Tuning a nanobody against a Thalassovita diguanylate cyclase

Target, diguanylate cyclase (possibly a single domain): MSTSEALATALSDAVKAHSAWKMRLRRAATSKEQNLPVDTICRDDCCKFGKWLYALPADIRNTADAQKVRALHADFHKEAGHVAQQINDAQFSTALDYLNGDNYTNTSRDLTRAVAAWKLNVLVKQSA

Starting nanobody, numbered sequentially like the target: EVQLVESGGGLVQAGGSLRLSCVASGITISSHMMAWYRQPPGNERDWVATIWGGLIGYADSVKGRFTVSRDNAKNTLYLQMNSLEPEDTATYYCWDFETDIWGQGTLVTVSS

Backbone model:
Amino acid sequence: MSTSEALATALSDAVKAHSAWKMRLRRAATSKEQNLPVDTICRDDCCKFGKWLYALPADIRNTADAQKVRALHADFHKEAGHVAQQINDAQFSTALDYLNGDNYTNTSRDLTRAVAAWKLNVLVKQSA
Amino acid sequence: EVQLVESGGGLVQAGGSLRLSCVASGITISSHMMAWYRQPPGNERDWVATIWGGLIGYADSVKGRFTVSRDNAKNTLYLQMNSLEPEDTATYYCWDFETDIWGQGTLVTVSS
Repeated sequence: MSTSEALATALSDAVKAHSAWKMRLRRAATSKEQNLPVDTICRDDCCKFGKWLYALPADIRNTADAQKVRALHADFHKEAGHVAQQINDAQFSTALDYLNGDNYTNTSRDLTRAVAAWKLNVLVKQSA
Repeated sequence: EVQLVESGGGLVQAGGSLRLSCVASGITISSHMMAWYRQPPGNERDWVATIWGGLIGYADSVKGRFTVSRDNAKNTLYLQMNSLEPEDTATYYCWDFETDIWGQGTLVTVSS
């Protein structure tokens, strides 16, 4: 598997993994499942994709695409951590409202778009 | 079952050298993105080095002193650590991206 193919696969897996967060947090809020690991959830370096981003060799990590995704990924984990904290504080309806709100929705969408753009750039470069 | 097992840690004086090994079983790691991390006592786990095909990266604090390599025939990842300093004291972990599996770690203690 080439480096470009491996990059594209990791980026696709990241979109799938991060698109599932809204349902996970919604499920925790509706079932009133507290004791979420907020300290882990709010960090961008604890999930598989985050560890990947921080472990990239410099030639890849320092690209504009990688830097943009890293920043948006950090923003997303701050939002997810915020919701998880609301759930741990028994603020379940507030957490559900937040998941449907502009801050969470726009942050999630911006990350997905940046990852998709990076994947497209990898694939275009491969076919050139 | 997929496993990563680190070994080669121990007590060494400042300026000394150690070579860590990470033996993989249950997977073939030849093309995998793999990394070494370390966790100093009372601190968080920090990235040390990455190998991914022909691409290699190091943390600034270890550049020029540490070398990551892979022996595909032995399915083993290595970390050669030279010119060790007391700040290198940590439990060292190998990590495989594809499986998101960590080893159990090997303790390195560098005395002054």

The structures and verdicts here come from computed models of the interface, not from binding measurements.

Problem 1. Binder G57 in CDR2 has no steady contact, while the backbone of E98 in CDR3 hydrogen-bonds to target K48. What do G57N and E98Y do together?

Solution. The mutant is predicted to bind worse than the parent, meaning the best design so far, which only an improvement displaces. It has no reliable pose, and either replacement could be responsible.

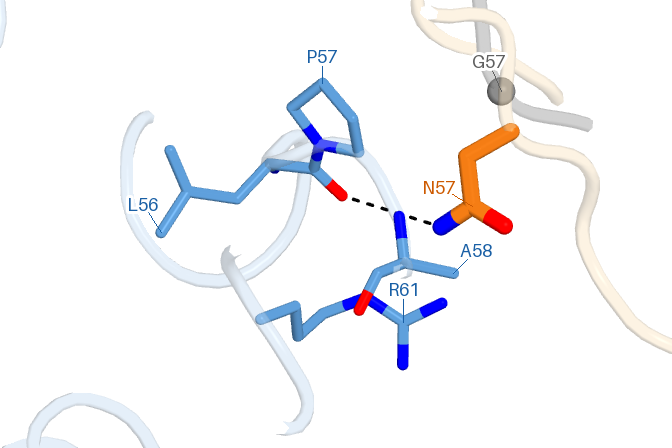
G57N near target L56, P57 and R61, with the old side chain gray, the new one orange and target residues blue. Dashes in these pictures mark polar contacts in a single prediction; some don't hold up in repeat predictions, and the text doesn't count them.

Problem 2. Binder M33 in CDR1 rests against target W52, A55 and L56. How does M33I fare?

Solution. It is predicted to diminish binding, and the pose becomes uncertain. Isoleucine is also hydrophobic, but branching next to the backbone may suit this patch poorly.

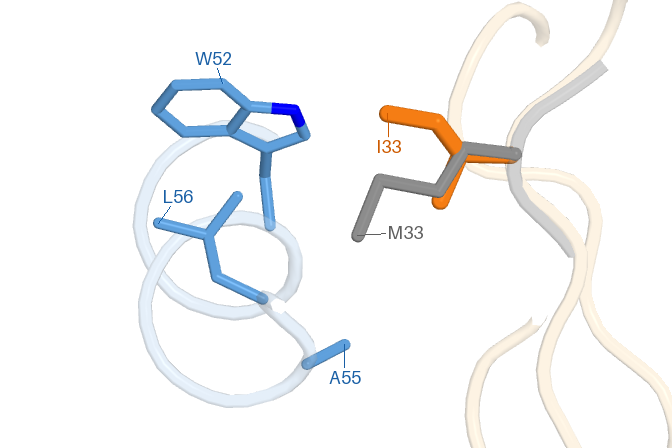
M33I overlaid on the parent's pose, with target W52, A55 and L56.

Problem 3. Binder L55 in CDR2 lies against target P57 and I60. What follows from L55F?

Solution. The mutant is predicted to bind worse. No convincing complex emerges; perhaps a rigid ring cannot fit where leucine does.

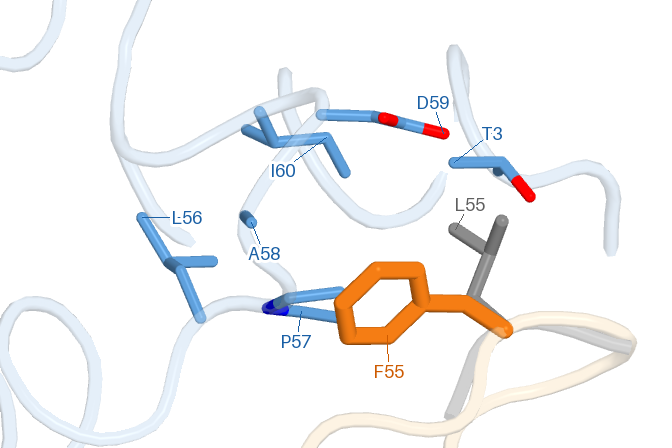
L55F overlaid on the parent's pose, near target T3, P57 and I60.

Problem 4. Binder W52 in CDR2 covers target T3, A6, L7, W52 and I60. What is the effect of W52D?

Solution. This replacement is predicted to diminish binding, leaving no dependable pose. A short, charged side chain is probably a poor partner for this largely nonpolar surface.

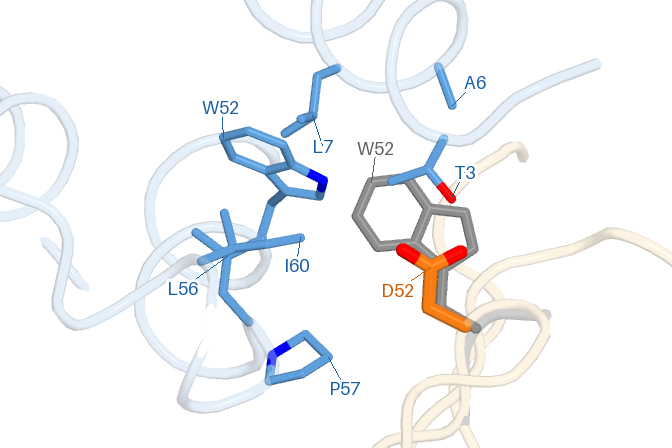
W52D overlaid on the parent's pose, with target A6, L7, W52 and I60.

Problem 5. Binder L55 touches target P57 and I60. In CDR3, F97 touches target A10, K48 and W52, while D100 contacts K48 and forms a salt bridge with K51. How do L55I, F97L and D100E fare together?

Solution. Although each replacement keeps its general chemistry, the mutant is predicted to bind worse and cannot be placed confidently. Shape and reach may matter, but no single culprit is identifiable.

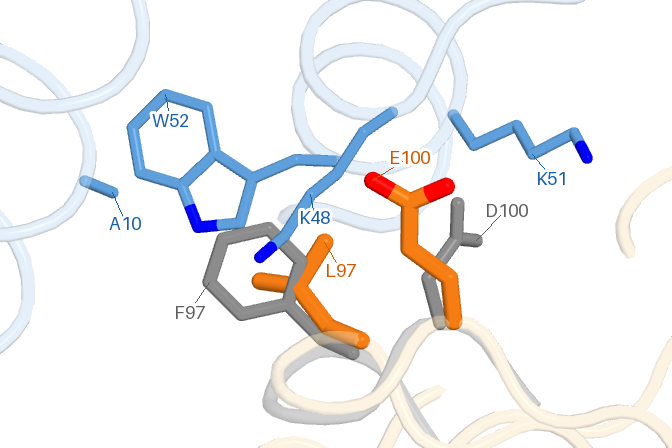
F97L and D100E near target A10, K48, K51 and W52.

Problem 6. Binder F97 sits against target A10, K48 and W52. What does F97Y alone do?

Solution. It is predicted to boost binding, and Y97 joins the parent. The ring keeps the same neighbors, so the contacts leave the gain unexplained, though a hydroxyl may suit these partly polar surroundings.

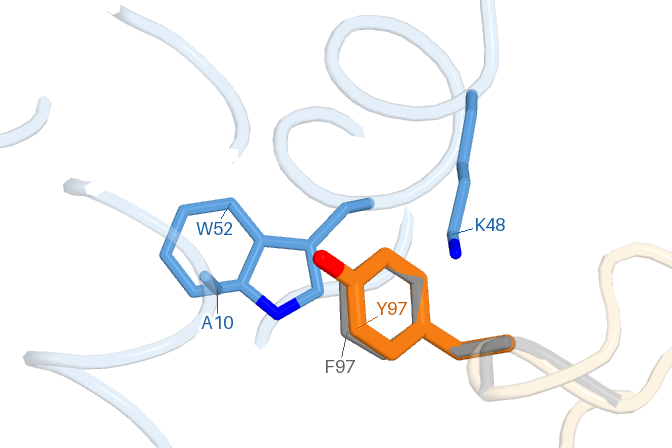
F97Y beside target A10, K48 and W52.

Problem 7. In CDR1, binder S31 and H32 make no lasting contact, while M33 meets target W52, A55 and L56. What comes of S31G, H32L and M33F?

Solution. The mutant is predicted to bind far better, and all three replacements carry forward. F33 keeps methionine's partners, while G31 and L32 make no stable contact. Binder W52 gains packing on target T3 relative to the parent, and binder T50 loses target P57. These small shifts do not explain so large a gain or single out one replacement.

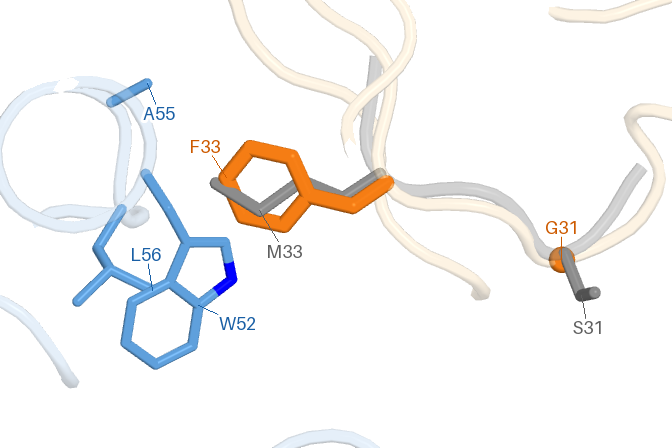
M33F and S31G, with target W52, A55 and L56.

Problem 8. Binder L55 now only grazes target T3, P57 and I60, G57 brushes P57, and Y97 contacts A10, K48 and W52. What happens with L55F, G57M and Y97R?

Solution. Together they are predicted to diminish binding sharply, with no trustworthy pose. L55F was already unfavorable alone, and arginine may add repulsion from target K48.

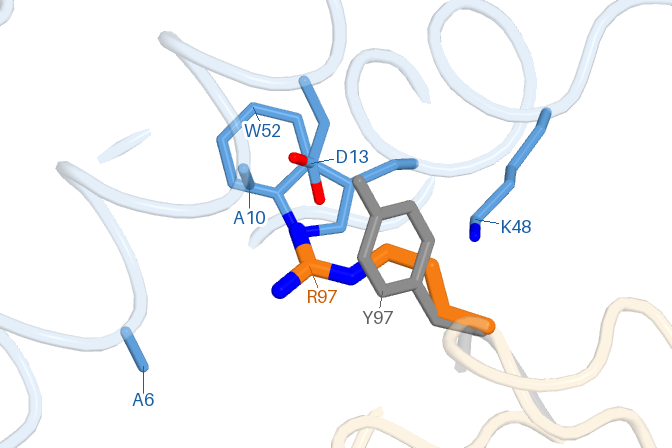
Y97R overlaid on the parent's pose, near target A10, D13, K48 and W52.

Problem 9. Binder S30 in CDR1 has no consistent target contact. What does S30R do?

Solution. Predicted binding is essentially unchanged, so the parent stays. Arginine finds no partner either, suggesting that this position lies outside the interface.

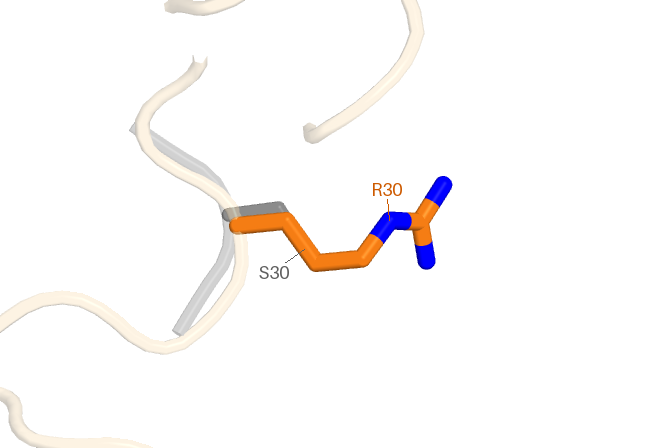
S30R, with no target residue close enough to draw.

Problem 10. Binder W52 covers target T3, A6, L7 and I60, G57 skims P57, and D100 touches K48 and pairs with K51. How do W52L, G57I and D100W fare?

Solution. This mutant is predicted to bind much worse, and its placement is uncertain. Tryptophan cannot form the salt bridge, a plausible cost, though the other replacements may contribute.

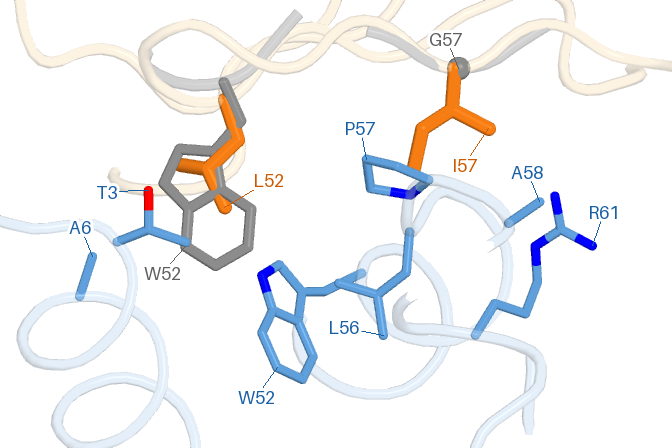
W52L and G57I overlaid on the parent's pose, near target A6, W52, L56 and P57.

Problem 11. Binder I56 in CDR2 has only glancing contact with target P57, while D100 touches K48 and pairs with K51. What results from I56L and D100Q?

Solution. The pair is predicted to diminish binding greatly. Binder L56 still just brushes P57, and Q100 keeps K48 but loses the salt bridge. In the framework, binder Y37 loses its hydrogen bond to the K51 backbone and W95 loses target W52. Extra CDR2 packing does not compensate. The missing charge is the likelier cause, though it is not tested alone.

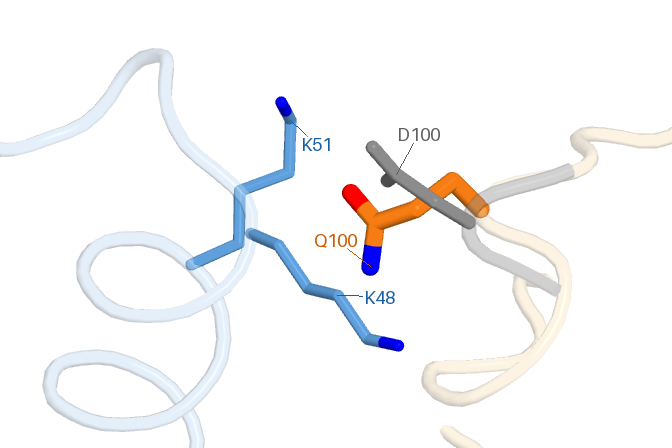
D100Q beside target K48 and K51.

Problem 12. Binder F33 contacts target W52, A55 and L56, and binder W52 contacts T3, A6, L7 and I60. What do F33M and W52M do?

Solution. The mutant is predicted to bind better and becomes the parent. M33 keeps the same partners, M52 meets target A6, L7, W52 and L56, and binder L32 now reaches target M1, A6 and T9. This packing apparently outweighs losing two framework contacts, binder Y37's hydrogen bond and binder E44's salt bridge with target R43.

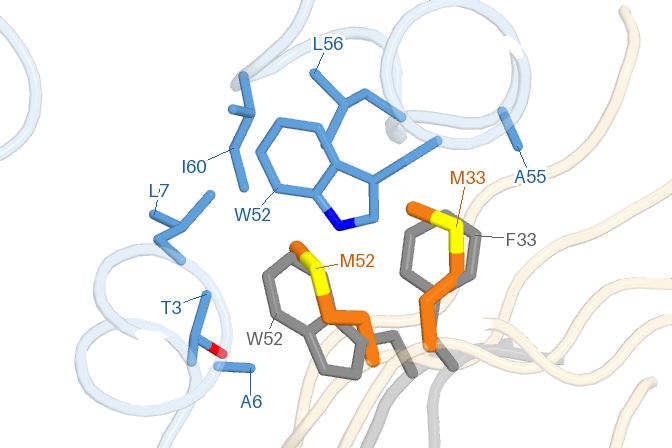
W52M and F33M among target A6, L7, W52, A55 and L56.

Problem 13. Binder M33 rests on target W52, A55 and L56, and binder L55 on T3, P57 and I60. What is the effect of M33G with L55I?

Solution. The mutant is predicted to bind far worse. I55 keeps leucine's partners, but G33 has no steady contact. Binder T50, M52 and Y97 also lose contacts with target P57, A6 and D13, respectively. Removing the side chain at 33 probably leaves a gap, although I55 may share the blame.

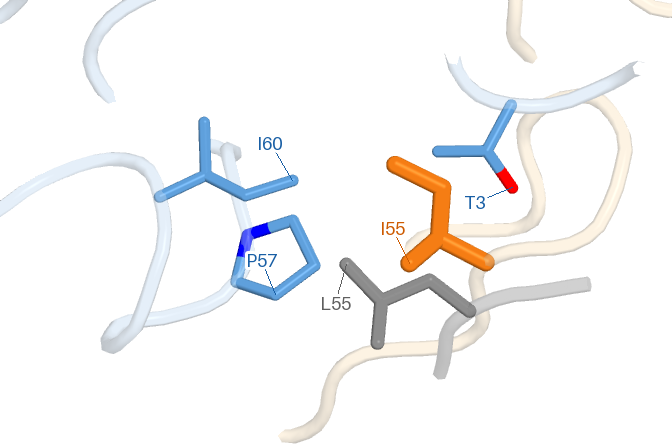
L55I beside target T3, P57 and I60.

Problem 14. Binder G31 grazes target M1 and A6. Besides its ring packing, Y97 now hydrogen-bonds to target D13 and, through its backbone, to K48. How do G31Y and Y97F fare?

Solution. They are predicted to diminish binding. Y31 settles against M1, while F97 keeps the ring contacts but loses both hydrogen bonds. Together with the earlier gain from F97Y, this suggests that the hydroxyl matters.

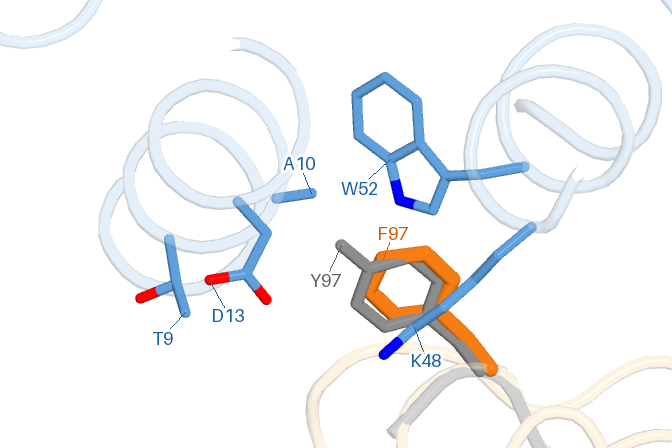
Y97F near target A10, D13, K48 and W52.

Problem 15. Binder M52 nestles against target A6, L7, W52 and L56. What does M52W alone do?

Solution. The mutant is predicted to bind much worse. Tryptophan keeps those partners and adds target I60, and binder E44 regains its salt bridge, but binder L32 loses M1, A6 and T9. The bulky ring probably keeps L32 from the surface, whereas slim, flexible methionine lets both residues pack.

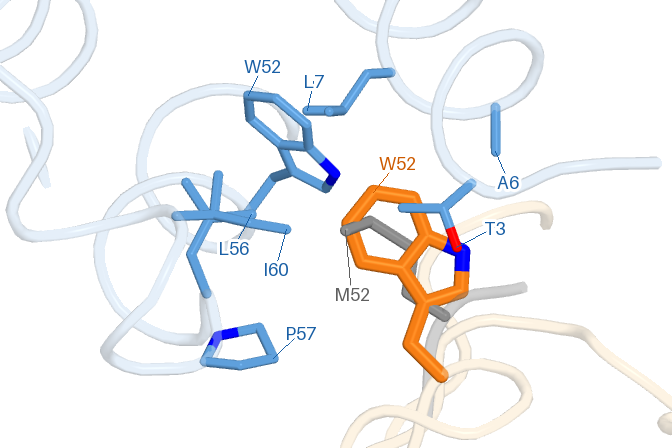
M52W among target A6, L7, W52, L56 and I60.

Problem 16. Binder L32 touches target M1, A6 and T9, M52 touches A6, L7, W52 and L56, and G54 in CDR2 skims M1 and T3. What follows from L32H, M52W and G54E?

Solution. The combination is predicted to diminish binding markedly. Binder W52 again adds I60, but H32 and E54 find no steady partners, and Y97 loses both hydrogen bonds. Binder E44 regains target R43 while approaching the like-charged D45. Since M52W alone is costly, the other replacements cannot be judged separately.

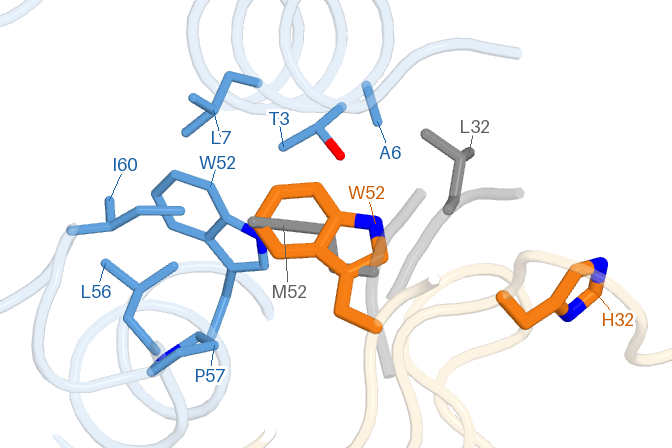
M52W and L32H, with target A6, L7, W52 and I60.

Problem 17. Binder M52 contacts target A6, L7, W52 and L56, while G57 lightly touches P57. How do M52Y and G57W fare?

Solution. The mutant is predicted to bind far worse and has no credible pose. Either ring might crowd the interface.

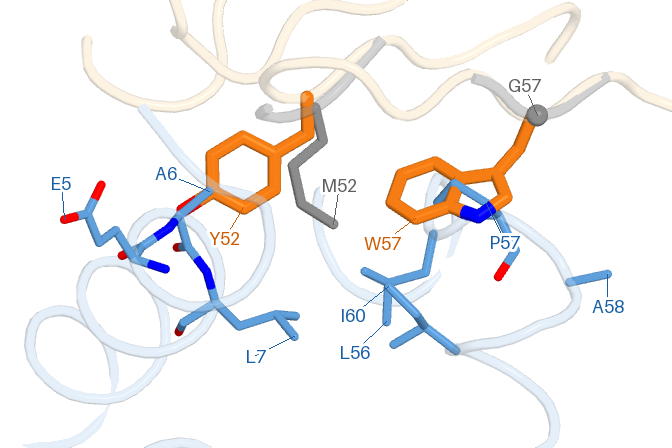
M52Y and G57W overlaid on the parent's pose, near target A6, L7, L56 and P57.

The best design is the mutant from Problem 12, carrying S31G, H32L, W52M and F97Y. Its modelled interface is confident, and it is predicted to bind far better than the start.

Final sequence: EVQLVESGGGLVQAGGSLRLSCVASGITISGLMMAWYRQPPGNERDWVATIMGGLIGYADSVKGRFTVSRDNAKNTLYLQMNSLEPEDTATYYCWDYETDIWGQGTLVTVSS

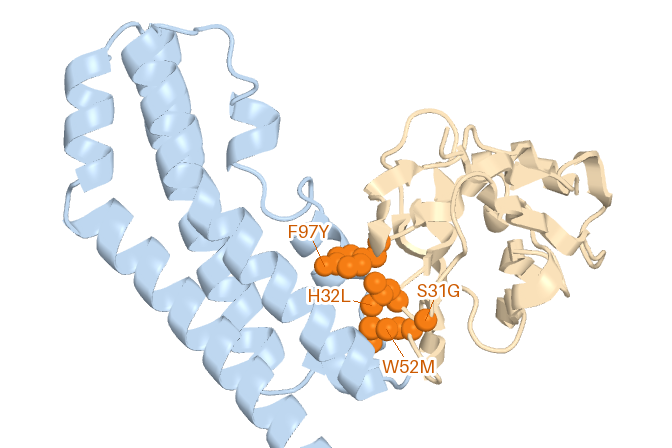
The final complex, with the target pale blue, the binder pale orange and side chains that differ from the start as orange spheres.

For this target, the predictions favor a well-fitted hydrophobic core: binder L32 against target M1, A6 and T9, flexible methionines at 33 and 52 around target W52 and L56, and leucine at 55 against T3, P57 and I60. Framework W47, W95 and W102 add packing on target A55, W52 and K51, and binder T50 hydrogen-bonds to the A55 backbone. On the polar side, they favor tyrosine at 97 for target D13, backbone bonds from 97 and 98 to K48, and aspartate at 100 for K51.

The predictions argue against isoleucine or glycine at binder position 33, aspartate at 52, tryptophan at 52 in the final setting, and phenylalanine at 55. Every mutant replacing binder G57 or D100 is also predicted to bind worse, though always alongside other changes, so keeping both is the cautious choice.